Side-chain substitutions in a nanobody modelled against a GIY-YIG domain-containing protein

The target was a GIY-YIG domain-containing protein, and the sequence used may represent only one domain of it. The site combined its C-terminal stretch with neighbouring strand, helix and loop residues. All structures and binding changes were predicted computationally, and none was confirmed by measurement.

Target sequence: MRIRQPCVYILASGRNGTLYTGVTSNLPARIWQHRNDVVEGFSHRYQVHMLVWYEVHELMESAISREKAIKKWNRAWKLGLIEKTNPCWCDLYPDLIP

Starting nanobody: EVQLVESGGGLVQAGGSLRLSCAASGFTFRIPMRTWYRQAPGKEREWVAAIKRDGSTYYADSVKGRFTISRDNSKNTVYLQMNSLKPEDTAVYYCNVVALGPGYRRETYWGQGTQVTVSS

This is the structural model for those sequences.
Amino acid sequence: MRIRQPCVYILASGRNGTLYTGVTSNLPARIWQHRNDVVEGFSHRYQVHMLVWYEVHELMESAISREKAIKKWNRAWKLGLIEKTNPCWCDLYPDLIP
Amino acid sequence: EVQLVESGGGLVQAGGSLRLSCAASGFTFRIPMRTWYRQAPGKEREWVAAIKRDGSTYYADSVKGRFTISRDNSKNTVYLQMNSLKPEDTAVYYCNVVALGPGYRRETYWGQGTQVTVSS
């Protein structure tokens, strides 16, 4: 059974590390791809694999709009967003796996 | 109905110990992480400790080495063992649960808090 759920997410290289913002309709699959270096680009180049934040949306357009907004934020705002819900900087990926 | 109930707070002298408890009931979704926060008068609520479903534990720097988070899954309860208490640990302590609903949706729940007062 496959769940399609628009999400915007943030990956980190570690606590207070390098951040990557993305959007997907299949969060578990996309994060698996990042963790296994099958996604070319920034996250692979800078080893940014840990899921530290995500937000579920009803519409892909809404998720894309949110992603674009977050990408414009300064670093302090992104850190605040993460720490508000994930102060330990825990990897959230295991929570997605049954 | 979802409930989180903290207990074990009180007045203790500096250097002393307390054990806080947070009993959870009424949850129908998976709970991947359980967390303690605290809020001192006039300050923002701050994170203290967390325990994940796999047993991994995490601590704020200010309490590391003095506090221990643990759990008893049979009672659906998490504990915070607080040793070597300092006056700056004085706060209302809150337990927090993040539950996972359908579509990976995270839902946050808070307890009512329990007062910890550490006298010098």

Numbering runs sequentially along each chain and follows no antibody scheme. Substitutions were always in the nanobody, and each mutant was built from and compared with the incumbent, the best design to that point.

The first mutant carried K52→R in CDR2, and its predicted affinity was raised. K52 had rested against target C90 and hydrogen-bonded to the D91 backbone. Arginine kept the C90 contact but exchanged that bond for a salt bridge with target D95, a pairing of charges that may explain the gain. This mutant became the incumbent.

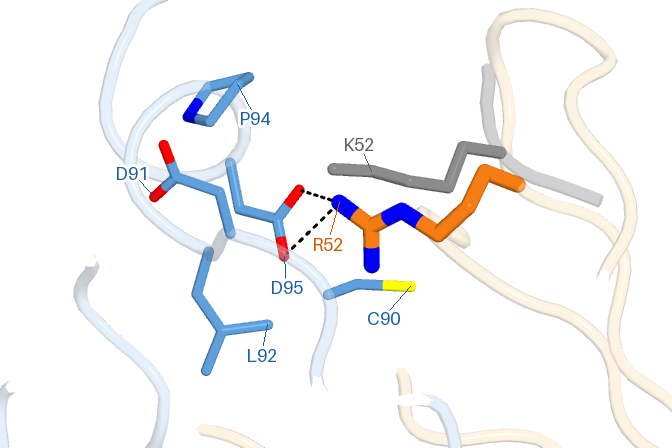
K52→R beside target C90, D91 and D95, with the old side chain in gray, the new one in orange and target residues in blue. Each close-up shows one of several predicted models, with close polar atoms joined by dashes; the discussion ignores those that don't recur across predictions.

Modelling Y58→T in CDR2 with L100→E and P102→S in CDR3 suggested much poorer binding. Y58 had covered target C88 and C90, L100 had lain against target D95, and P102 had grazed target Q5. The mutant could not be placed reliably, so loss of the ring and repulsion between glutamate and D95 remained conjectures.

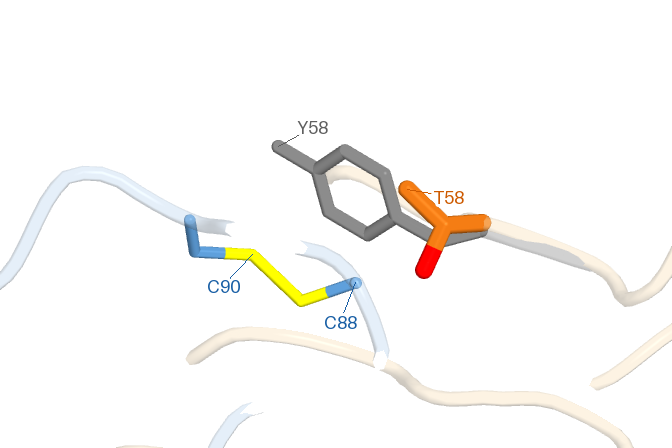
Y58→T, overlaid on the earlier design's pose, with target C88 and C90.

Y58→L alone was predicted to reduce affinity greatly. Leucine reached target C90 but not C88, and hydrogen bonds to target V56, K84 and T85 disappeared elsewhere. A branched side chain apparently could not span the cysteines as a flat ring had.

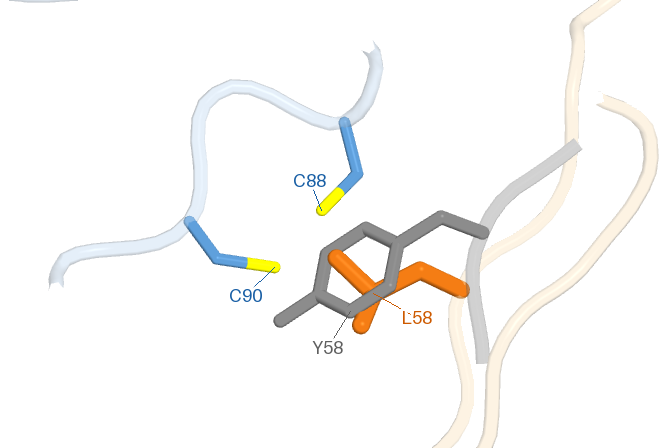
Y58→L with target C88 and C90.

R105→F, R106→L and T108→H in CDR3 produced far weaker computed binding. R105 had contacted target V56 and paired with E58, R106 had hydrogen-bonded to target Y54 and T85, and T108 had only brushed T85. No dependable pose emerged. Removing the arginines' polar contacts was a plausible cause, although no substitution was isolated.

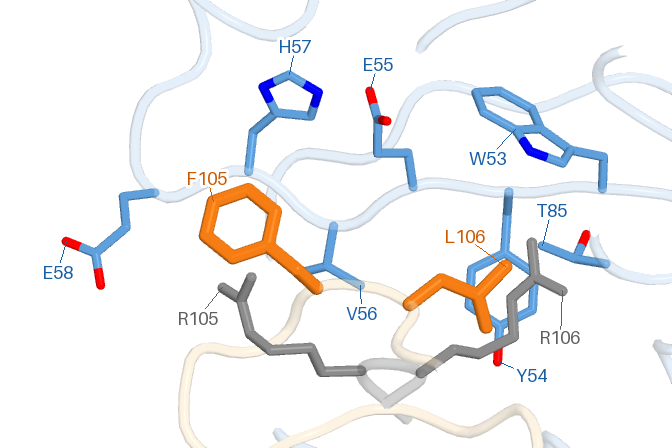
R105→F and R106→L near target Y54, V56, E58 and T85.

With P32→V in CDR1, Y58→H and L100→V, predicted binding moved upward. V32 lay against target D95 as proline had, histidine preserved the ring contact with target C88 and C90, and V100 largely withdrew from D95. Elsewhere, R52 and R53 gained hydrogen bonds to the backbone of target D91 and I97 respectively, and Y104 reached target Q5, while some other contacts lapsed. The gain could not be assigned to one substitution, and all three passed into the new incumbent.

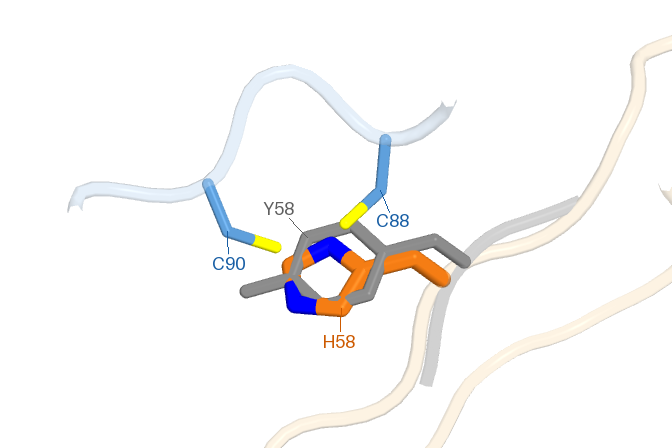
Y58→H with target C88 and C90.

Introducing R52→L with Y104→F and R105→L in CDR3 lowered expected binding sharply. L52 retained target C90 but lost the polar links to D91 and D95. F104 kept target P28 and L96 but left Q5 and Y54, and L105 could not pair with target E58. The combined loss of polar contacts probably mattered.

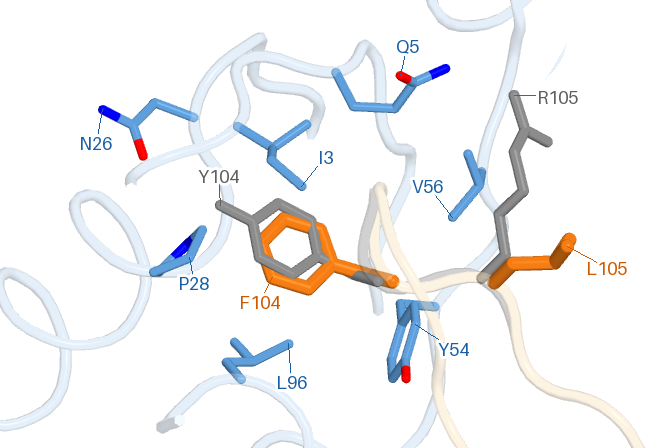
Y104→F and R105→L among target Q5, P28, Y54, V56 and L96.

The next mutant combined the reversions V32→P and H58→Y with E107→I in CDR3, and its predicted affinity was lowered. Positions 32 and 58 kept their partners, and neither residue at 107 engaged the target steadily. R53 lost its bond to target I97 and R106 its salt bridge with target D95, hinting at an indirect effect that the local contacts did not explain.

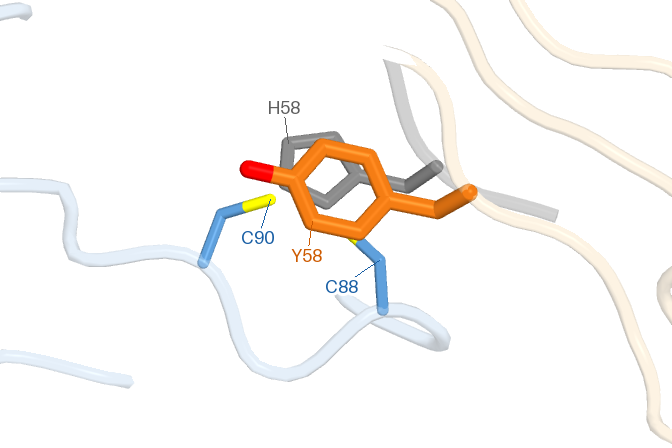
H58→Y with target C88 and C90.

Modelling V32→L with R52→G and R53→K in CDR2 suggested much poorer binding. L32 still met target D95, but glycine gave up the contacts with target C90, D91 and D95, and K53 merely skimmed target P94 and I97 without the former backbone bond. New hydrogen bonds from R30 apparently did not compensate.

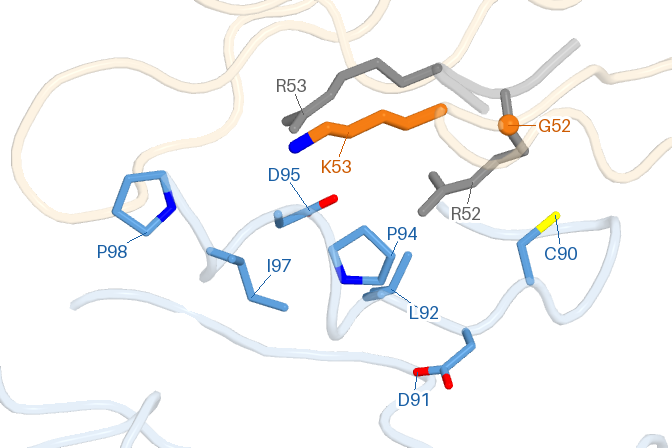
R52→G and R53→K beside target C90, D91, P94, D95 and I97.

R52→Y was predicted to reduce affinity severely. Tyrosine lay against target C90, L92 and P94 and hydrogen-bonded to D95, but lost the salt bridge and the D91 backbone bond. Broader packing seemed a poor substitute for positive charge beside this acidic patch.

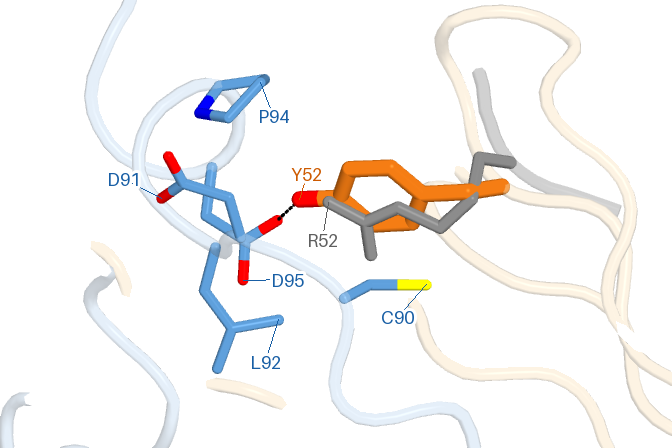
R52→Y with target C90, D91, L92, P94 and D95.

V100→Y, G103→A and Y104→T in CDR3 produced far weaker computed binding. Y100 pressed more fully against target Y54 and D95, while A103, like glycine, made only glancing contact. T104 lost target P28, L96 and the backbone bond to Y54, and R106 lost its salt bridge with target D95. Threonine may have been too small for this hydrophobic patch, though it was not tested alone.

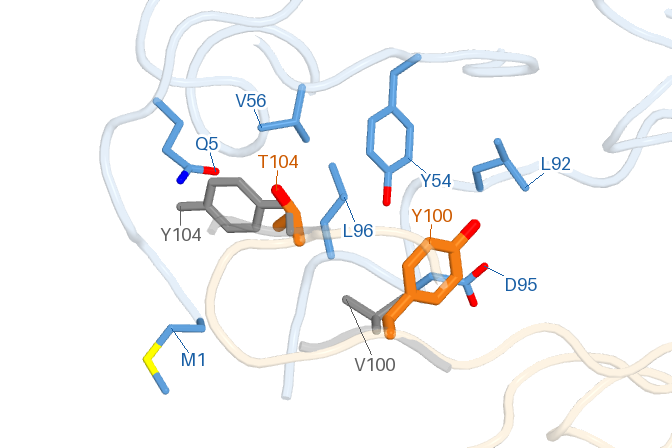
Y104→T and V100→Y near target Q5, Y54, D95 and L96.

With R52→G alone, predicted binding moved downward. Glycine made none of arginine's contacts with target C90, D91 and D95, although nanobody M33 now met C90. The penalty was smaller than for tyrosine, perhaps because a vacancy was easier to accommodate than a bulky neutral ring.

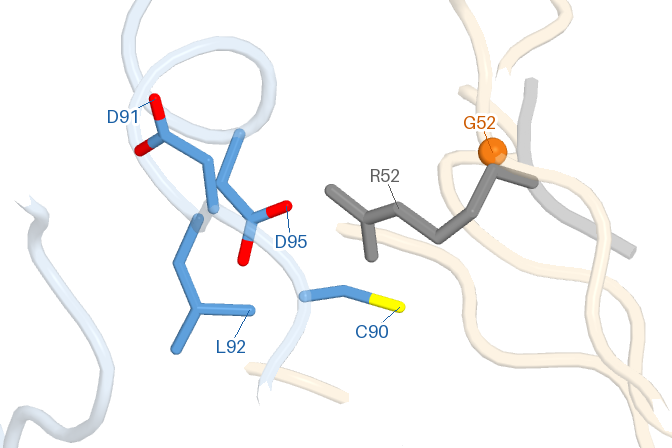
R52→G with target C90, D91 and D95.

Introducing R30→G and V32→I in CDR1 with G103→R lowered expected binding. G30 lost the hydrogen bond to the target D95 backbone, I32 kept valine's contact with D95, and R103 gained packing and a hydrogen bond at target Q5. Either the lost bond or altered loop flexibility could have outweighed that addition.

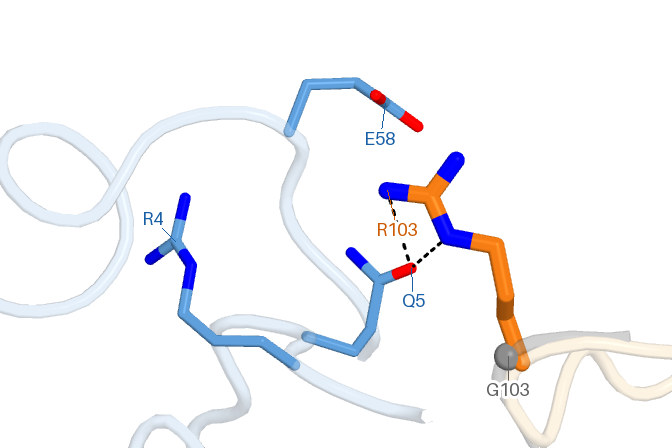
G103→R near target R4, Q5 and E58.

For Y104→L, predicted affinity was neither appreciably raised nor lowered. Leucine retained target Q5, P28, Y54 and L96, added L27, and kept the backbone hydrogen bond to Y54. The position thus appeared to need hydrophobic bulk and a well-placed main chain more than a ring; the mutants containing F104 and T104 had both lost that bond. The incumbent was retained.

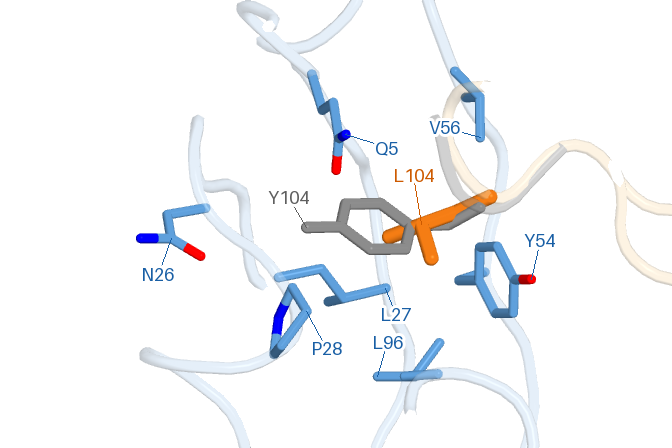
Y104→L among target Q5, L27, P28, Y54 and L96.

Modelling H58→Y alone suggested essentially unchanged binding, and histidine stayed. Both rings covered target C88 and C90. This implied that the earlier gain and loss in mutants exchanging these two residues owed more to the accompanying substitutions.

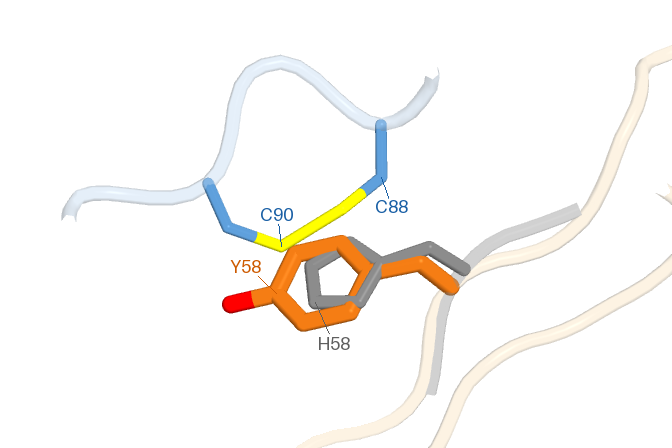
H58→Y with target C88 and C90.

H58→Q was predicted to reduce affinity. Glutamine only grazed target C88 and C90, where histidine had made firm contact. Taken with the leucine result, this suggested that the cysteines favored a flat aromatic face, which neither polarity nor hydrophobicity alone replaced.

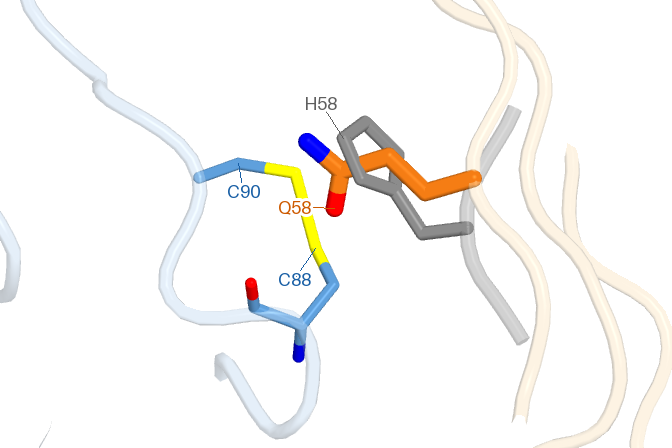
H58→Q with target C88 and C90.

R30→Y left computed binding about unaltered. Tyrosine kept the hydrogen bond to the target D95 backbone and added packing against D95, I97 and P98, without evident benefit. Charge therefore seemed dispensable here, although arginine stayed in the incumbent.

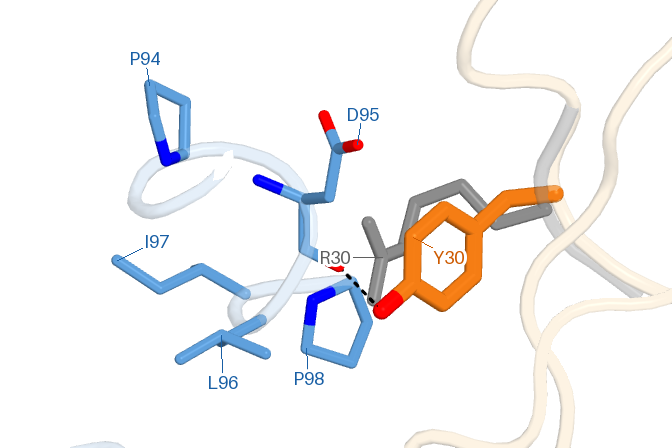
R30→Y with target D95, I97 and P98.

With R52→K, predicted binding showed no clear direction, and the mutant was not adopted. Lysine lost the bond to the target D91 backbone but kept C90 and the salt bridge with D95, which it had not formed in the starting design. The salt bridge, more than arginine itself, thus appeared to be what counted.

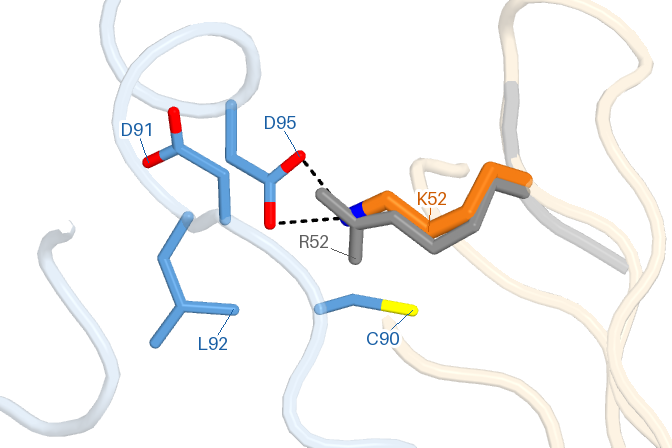
R52→K with target C90, D91 and D95.

The best design overall carried P32→V, K52→R, Y58→H and L100→V. It was predicted to bind far better than the starting nanobody, and its interface was modelled with confidence.

Final nanobody: EVQLVESGGGLVQAGGSLRLSCAASGFTFRIVMRTWYRQAPGKEREWVAAIRRDGSTHYADSVKGRFTISRDNSKNTVYLQMNSLKPEDTAVYYCNVVAVGPGYRRETYWGQGTQVTVSS

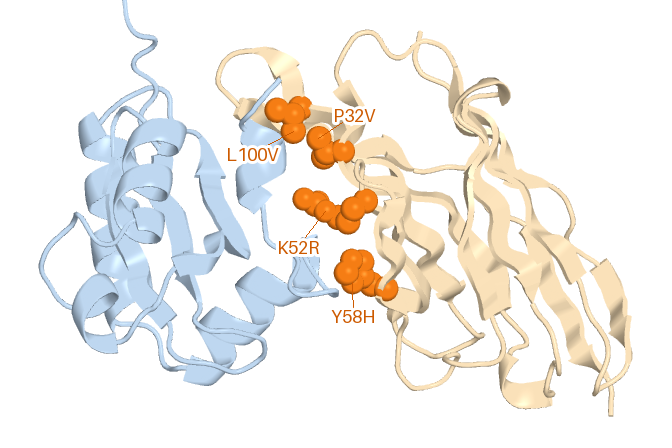
The final complex, with the target in pale blue, the nanobody in pale orange and side chains differing from the start as orange spheres.

Taken together, the predictions favored a positive side chain at nanobody position 52, arginine or lysine, placed to pair with target D95, and a ring at 58, histidine or tyrosine, across target C88 and C90. Position 104 suited tyrosine or leucine against target P28, Y54 and L96, with its backbone bond to Y54 intact, while 30 accepted arginine or tyrosine bonding to the target D95 backbone. R53 near target I97, R105 opposite target E58 and R106 beside target Y54 and D95 appeared worth keeping, although they were changed only in combinations; framework W47, against target P87 and C88, was never varied. The predictions disfavored neutral residues at 52, non-aromatic residues at 58, and combinations that shrank 104 to threonine or replaced the CDR3 arginines with hydrophobic residues.